The target is endoribonuclease YbeY from Eubacteriales, possibly a single domain of it.

Target sequence: MLEIYNADKESEKLIKKVYKAALKYFSQKDIFEVEIEIVDKDEIQSINKEARGVDAVTDVLSFPNLEIRKNLPVKKSDFPLDVDPDSGKLLLGETVMCMDKILEQSEEFGTTPEREAGYLFLHSLLHLFGYDHMEDDEKAEMREKEEEILKTIGLSR

Starting minibinder sequence: NRRVRVLEGAVQRLADAILQFRAENAGDDSGPVREELGYLLRSFERALFRYRFWAKRAGETAATFPI

Predicted structure:
């Protein structure tokens, strides 16, 4: 269940499409509650400063809830204390995105805004799933998964 | 604010679980007990940080959760 705030219709459609593609890739049932909020440059700079001590505009911020110690898929019974009693969903966390910054980056990199936003949301989503890649081989593997997922929805390079 | 209410509930459930776990395992400092308590405390700290963060941004005074 995606709770999407302040997104225009195209951004909402993109976020939902990427989310579904990621779940399908991992054979993961949609057992989650996750909040996605679109904010402007001033707001994401303020959030970044408060959350990470970095007084700068950024493209995306992630606030994971779960400590996932195994590869997907997971079950709600793996995290009984993290199931919200009102929704019956496993709390995954929050993502904050700045579309204005993402648009600027797409122009700088020569990519489409849709591809850039899709990639950055997917990257955030994998972090919420507990894919934290500090070693070069782990980063390369994660990058391959991201490109495979984006390819299934027509957003590959 | 719905996000703040959801997070407040999450923090409360974790606080209750920690208090219960400590009571049930009082005097037991075995490896498995320490590992489970560590997991609960890390989960609590993550949820509490997010609750306080989003509550402040919503203009709300955050509740406390003694453990």
């Amino acid at each position: 269940m995606l709770e999407i705030y302040n997104a225009d219709k195209e951004s909402e459609k993109l976020i939902k499409k990427v989310y579904k593609a990621a779940l399908k890739y991992f054979s993961q049932k949609d057992i989650f509650e996750v909040e996605i909020e679109i904010v402007d440059k001033d707001e994401i700079q303020s959030i970044n400063k408060e959350a990470r001590g970095v007084d700068a505009v950024t493209d995306v911020l992630s606030f994971p809830n779960l400590e996932i110690r195994k590869n997907l898929p997971v079950k709600k019974s793996d995290f009984p204390l993290d199931v919200d009693p009102d929704s019956g969903k496993l709390l995954l966390g929050e993502t904050v995105m700045c579309m204005d910054k993402i648009l600027e980056q797409s122009e700088e990199f020569g990519t489409t805004p849709e591809r850039e936003a899709g990639y950055l949301f997917l990257h955030s989503l994998l972090h919420l799933f507990g894919y934290d890649h500090m070693e070069d081989d782990e980063k390369a593997e994660m990058r391959e998964k991201e490109e495979e997922i984006l390819k299934t929805i027509g957003l590959s390079r | 604010n719905r996000r703040v209410r959801v997070l407040e509930g999450a923090v409360q459930r974790l606080a209750d679980a920690i208090l219960q776990f400590r009571a049930e395992n009082a005097g037991d400092d075995s490896g498995p007990v320490r590992e489970e308590l560590g997991y609960l405390l890390r989960s609590f700290e993550r949820a509490l940080f997010r609750y306080r963060f989003w509550a402040k941004r919503a203009g709300e005074t955050a509740a406390t959760f003694p453990i």

All structures and binding outcomes here are computational predictions, and none has been measured.

## Step 1: Phe53Gln

The starting design is the first baseline. Phe53Gln replaces a ring on the binder's second helix that rests against the target's Ile47, Glu50, Ala51 and Phe63. The predicted effect is negative. Gln53 keeps only the Glu50 contact, and the binder's Arg57 trades its bonds to the target's Ser46 and Glu50 for one to Glu37. A polar amide is probably a poor cover for this largely nonpolar patch.

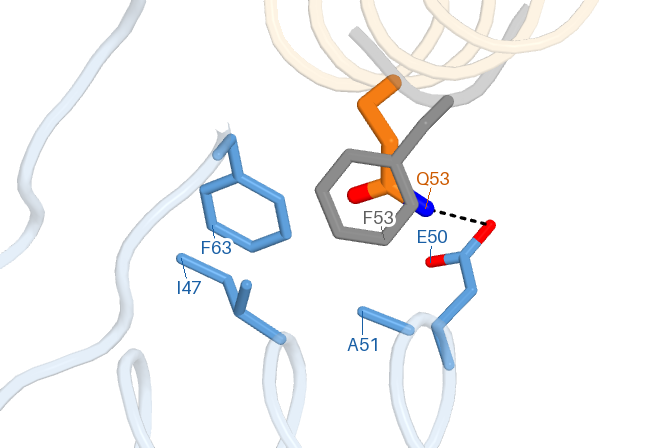
Phe53Gln beside the target's Ile47, Glu50, Ala51 and Phe63, with the old side chain gray, the new one orange and target residues blue. Each close-up shows one of several predicted models, with close polar atoms joined by dashes; some don't hold up in repeat predictions, and the text doesn't count them.

## Step 2: Leu14Met

Leu14, on the binder's first helix, packs against Leu81 of the target. Changing it to methionine is predicted to impair binding. Met14 only grazes Leu81 and Asp82, so its flexible chain seems to sit less snugly than leucine, although both are hydrophobic.

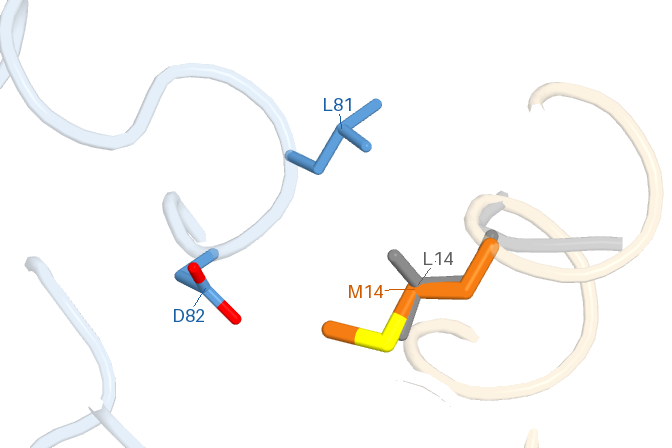
Leu14Met near the target's Leu81 and Asp82.

## Step 3: Arg46Glu

This mutation reverses a charge on the binder's second helix. Arg46 hydrogen-bonds to the backbone of the target's Asn65 and forms a salt bridge with Glu67. Arg46Glu is expected to reduce affinity sharply. Both bonds disappear, Glu46 sits close to the like-charged Glu67, and the binder's Tyr39 and Arg42 lose Glu67 too. Repulsion probably loosens the hold on this whole loop.

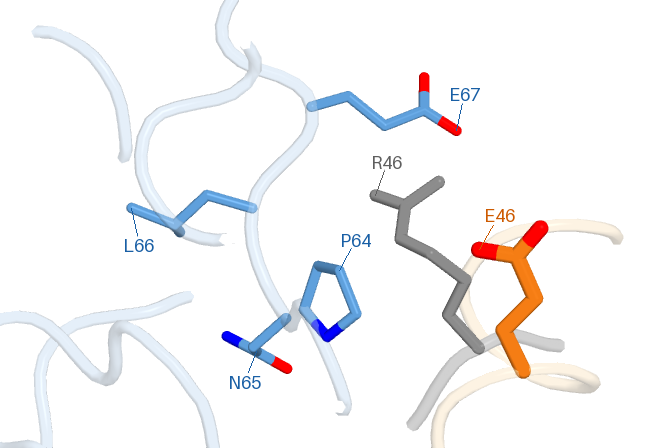
Arg46Glu with the target's Pro64, Asn65, Leu66 and Glu67.

## Step 4: Leu14Tyr

Leu14Tyr puts a phenol ring in place of the leucine lying against the target's Leu81. The mutation is predicted to be helpful, and it enters the baseline. Tyr14 packs on both Leu81 and Asp82 and hydrogen-bonds to Asp82. Meanwhile the binder's Arg13 leaves the target's Pro85 and bonds to the Leu81 backbone. Tyrosine likely suits the spot because it offers a ring to the nonpolar residue and a hydroxyl to the acidic one.

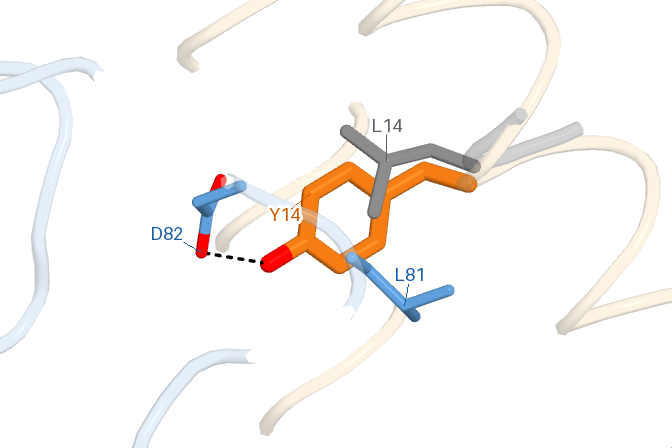
Leu14Tyr next to Leu81 and Asp82 of the target.

## Step 5: Tyr14Asn

The binder's Tyr14, which contacts the target's Leu81 and bonds to Asp82, becomes a small polar asparagine. By the model, this design is much less likely to bind. Asn14 still meets Leu81 but loses Asp82. It can donate hydrogen bonds, but appears too short to make this one, and it offers little nonpolar surface.

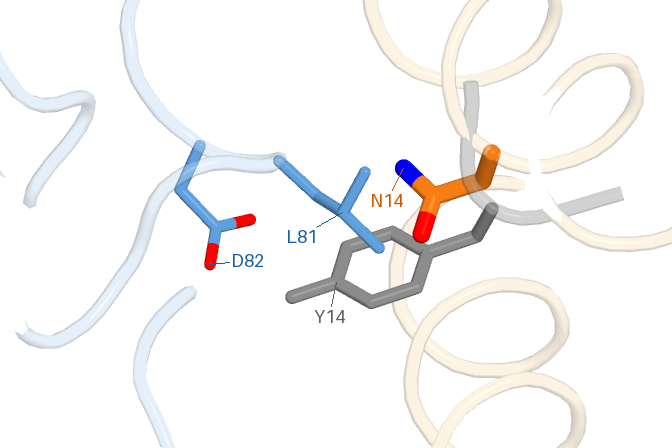
Tyr14Asn with the target's Leu81 and Asp82.

## Step 6: Glu35Lys

Glu35, on the binder's second helix, forms a salt bridge with the target's Arg69. Reversing its charge with lysine is predicted to be harmless, though no gain, so the baseline keeps glutamate. Lys35 makes no lasting contact with the target. The original ion pair apparently contributes little, as is common for those exposed to water.

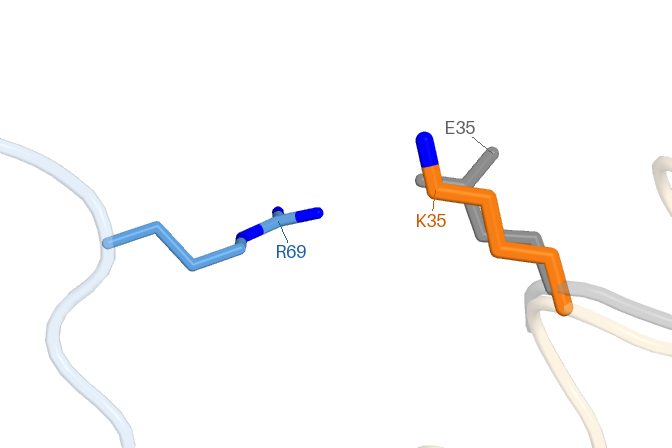
Glu35Lys and the target's Arg69.

## Step 7: Arg42Gln

Arg42Gln removes the charge from a second-helix binder residue that pairs with the target's Glu67. The predicted effect on binding is negative. Gln42 hardly reaches Glu67, which suggests that this salt bridge does matter and needs a long, positive side chain.

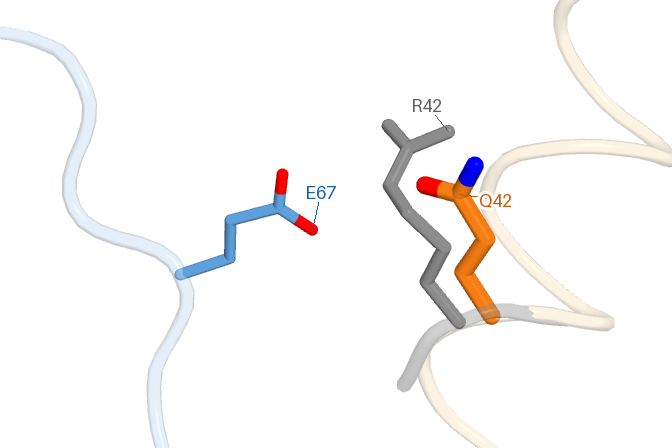
Arg42Gln beside the target's Glu67.

## Step 8: Arg57Lys

On the binder's second helix, Arg57 forms salt bridges with the target's Glu43 and Glu50, hydrogen-bonds to Ser46 and leans on Ile47. With lysine there, expected affinity is about the same, and the baseline stands. Only the Ser46 bond survives. The lost contacts may be worth little, or the retained positive charge may be enough near these acidic residues.

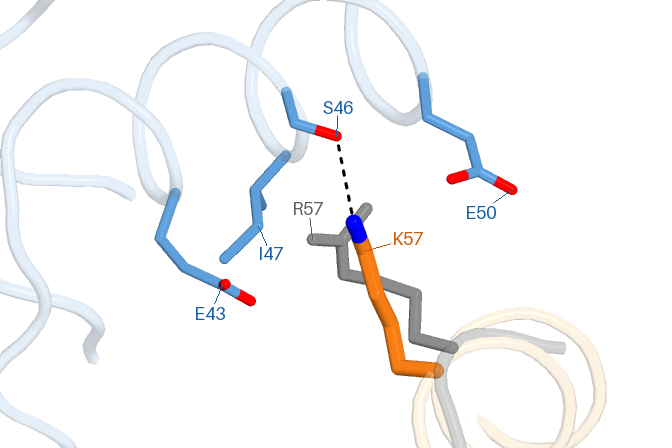
Arg57Lys among the target's Glu43, Ser46, Ile47 and Glu50.

## Step 9: Tyr14Trp

Tyr14Trp enlarges the binder ring that covers the target's Leu81 and Asp82 and hydrogen-bonds to the latter. It is predicted to be very harmful. Trp14 packs on both residues, but the hydrogen bond is gone. That loss alone hardly explains the size of the drop, since leucine also lacked the bond. The bulkier indole may fit poorly.

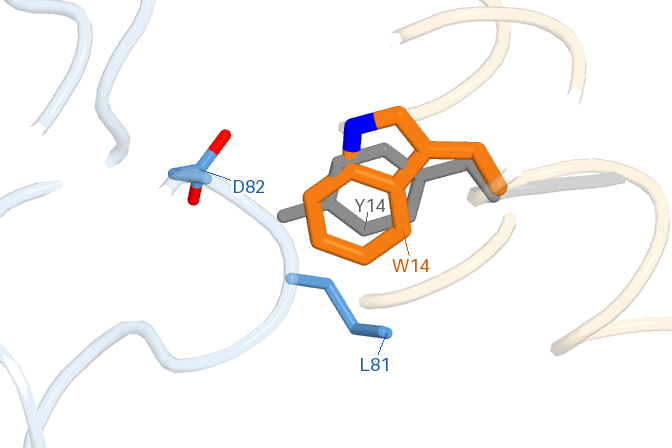
Tyr14Trp against the target's Leu81 and Asp82.

## Step 10: Trp54Leu

Trp54, on the binder's second helix, lies on the target's Phe63 and Val96 and hydrogen-bonds to Glu94. The predicted effect of swapping it for leucine is neutral, and tryptophan stays. Leu54 merely brushes Glu94. The binder's Arg50 also loses the target's Asn65, and Phe53 loses Ala51, while Arg57 gains a salt bridge to Glu37. The contacts do not explain why so much loss is tolerated.

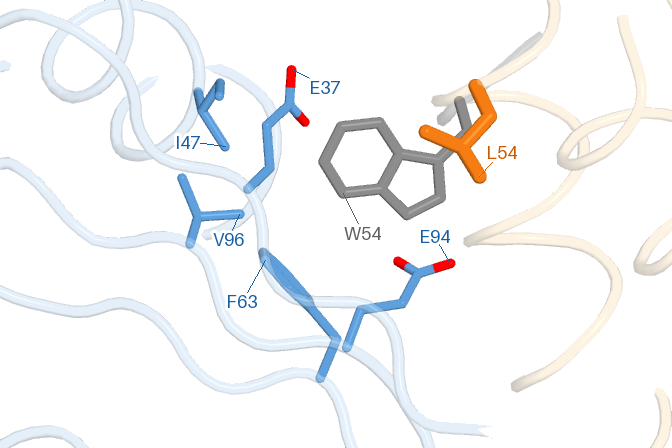
Trp54Leu with the target's Phe63, Glu94 and Val96.

## Step 11: Tyr14Val

Valine, short and branched, replaces the binder's Tyr14, with its packing on the target's Leu81 and hydrogen bond to Asp82. This is expected to reduce affinity. Val14 scarcely touches Leu81 and misses Asp82, so it probably lacks the reach. Why it fares less badly than asparagine or tryptophan is not evident from the contacts.

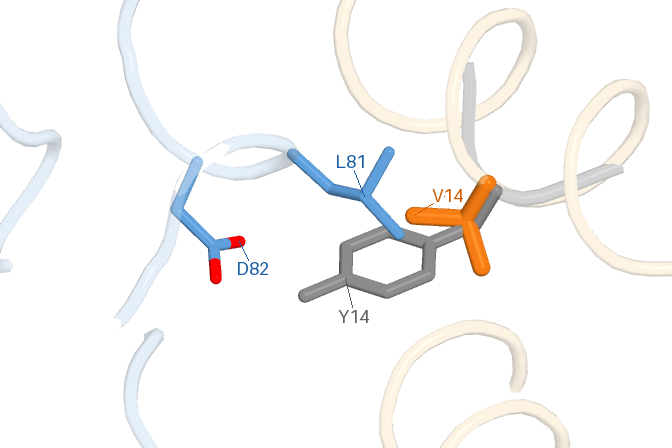
Tyr14Val near Leu81 and Asp82 of the target.

## Step 12: Ala10Leu

Ala10 lies one turn from Tyr14 on the binder's first helix and makes only glancing contact with the target's Leu91. Ala10Leu is predicted to improve binding and is carried into the baseline. Leu10 packs against Asp82 and Leu91. The binder's Arg13 also gains a hydrogen bond to the backbone of the target's Val83, and Trp54 now packs on Glu94. The larger hydrophobic side chain likely fills a space that alanine left open.

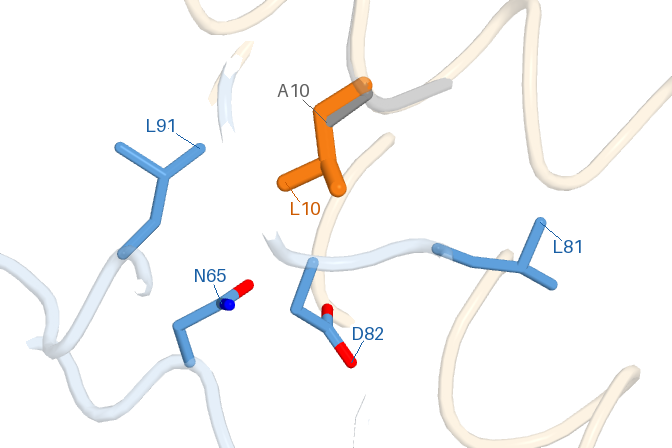
Ala10Leu with the target's Asn65, Leu81, Asp82 and Leu91.

## Step 13: Phe53Leu

Phe53Leu puts an aliphatic side chain in place of the binder ring that covers the target's Ile47, Glu50, Ala51 and Phe63. Predicted binding is essentially unchanged, so phenylalanine remains. Leu53 keeps all of these but Ile47, which the binder's Trp54 picks up, and the binder's Phe49 now meets Phe63. Taken with the glutamine result, this suggests the position needs hydrophobic bulk, though not necessarily a ring.

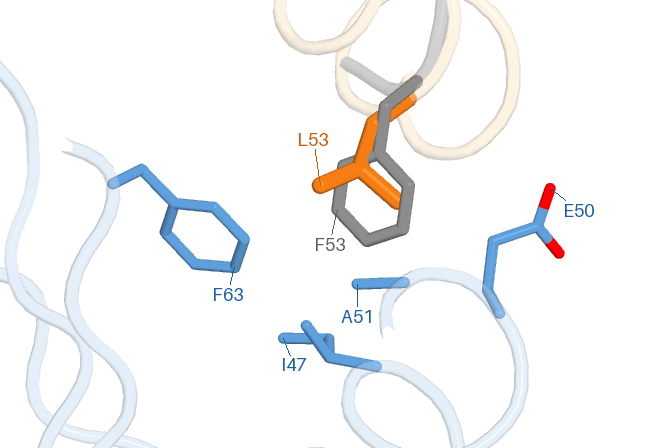
Phe53Leu over the target's Ile47, Glu50, Ala51 and Phe63.

## Step 14: Arg3His

Near the start of the binder's first helix, Arg3 packs on the target's Glu35 and forms salt bridges with it and Glu37. With histidine instead, the design is about as likely to bind, by the model, and the baseline is kept. His3 packs against and hydrogen-bonds to the target's Glu35 and Glu94. These polar contacts plausibly make up for the salt bridges.

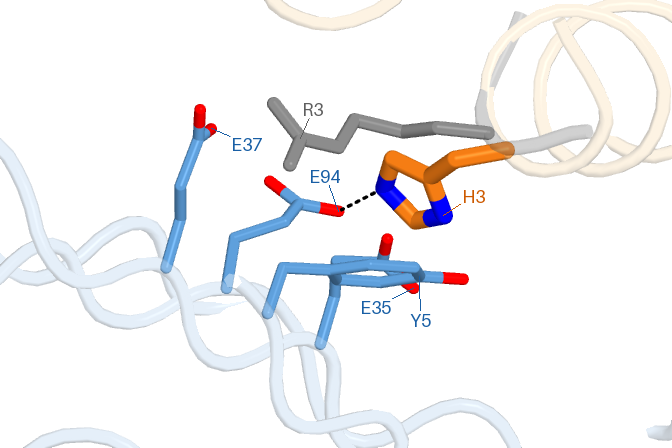
Arg3His facing the target's Glu35, Glu37 and Glu94.

## Step 15: Leu10Gln

The binder's Leu10, seated against the target's Asp82 and Leu91, becomes a glutamine of similar size. The mutation is predicted to be harmful. Gln10 still packs on Leu91 and even adds hydrogen bonds to Asn65 and Asp82. These probably fail to repay the cost of taking an amide out of water, so nonpolar filling seems the better use of this space.

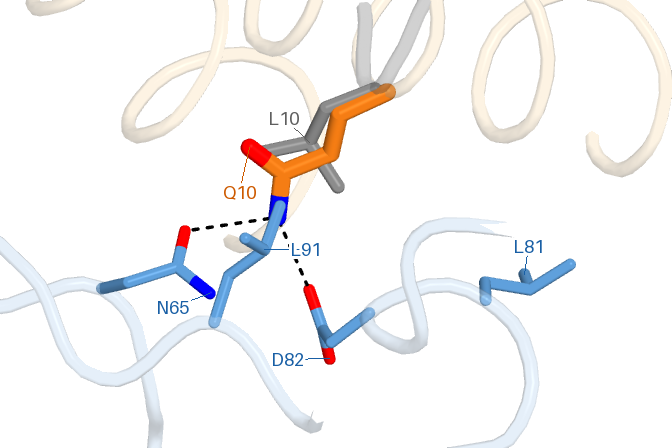
Leu10Gln with the target's Asn65, Asp82 and Leu91.

## Step 16: Val11Thr

Val11, on the binder's first helix, has no persistent contact with the target. Val11Thr is expected to leave affinity much as it is and is not carried forward. Thr11 also stays clear of the target, which is likely why a similarly shaped side chain matters so little.

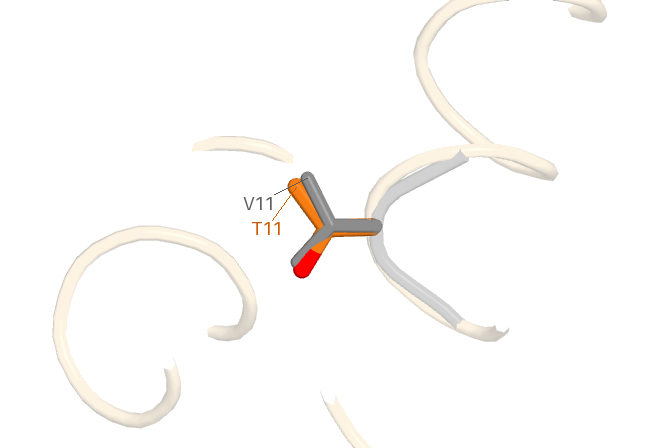
Val11Thr, with no target residue close enough to be drawn.

## Step 17: Arg42Tyr

Arg42Tyr substitutes an uncharged ring for the binder arginine paired with the target's Glu67. The model predicts that this impairs binding. Tyr42 makes only faint contact with Glu67, and the binder's Tyr39 loses it. The binder's Arg46 shifts from the target's Asn65 to Glu67 and the Pro64 backbone, apparently without making up the loss. As with glutamine, the missing positive charge is the likely cause.

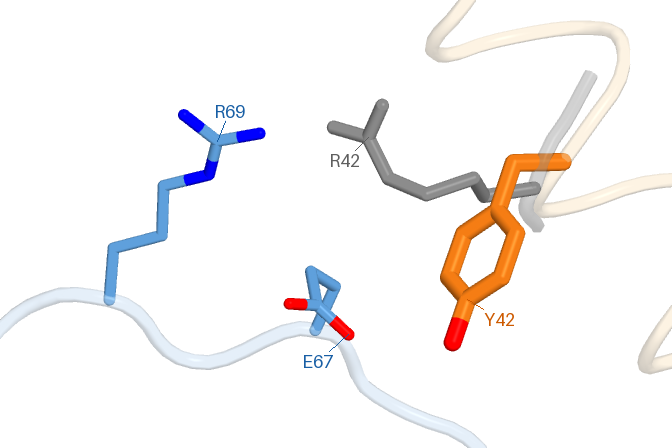
Arg42Tyr near the target's Glu67 and Arg69.

## The resulting design

The best design overall carries Leu14Tyr and Ala10Leu. It is much more likely to bind than the starting design, by the model, and its interface is predicted with confidence.

Final sequence: NRRVRVLEGLVQRYADAILQFRAENAGDDSGPVREELGYLLRSFERALFRYRFWAKRAGETAATFPI

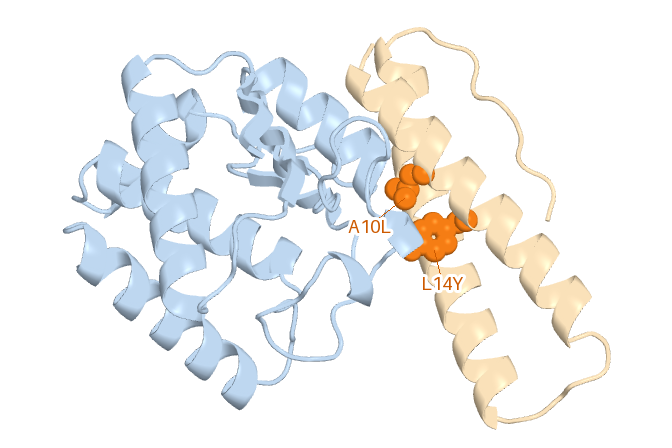
The whole final complex, with the target pale blue, the binder pale orange and the side chains that differ from the start as orange spheres.

## What this target wants

On the binder's first helix, the predictions favor close packing against the target's Leu81, Asp82 and Leu91. Position 10 does best with leucine, ahead of a small or polar residue. Position 14 is particular: tyrosine, which packs and also hydrogen-bonds to Asp82, outperforms leucine, methionine and valine, while asparagine and tryptophan are especially to be avoided.

On the second helix, they favor arginine at positions 42 and 46, facing the target's loop from Asn65 to Glu67. Avoid neutralizing position 42 or making position 46 acidic. Position 53 needs a sizeable hydrophobic residue, phenylalanine or leucine, over the patch around the target's Ala51 and Phe63, where glutamine is disfavored.

Binder positions 3, 11, 35, 54 and 57 each tolerate the one mutation tried, even where contacts are lost. The predicted gains come from fitting the first helix more closely to the target, while leaving the second helix's key arginines and hydrophobic patch in place.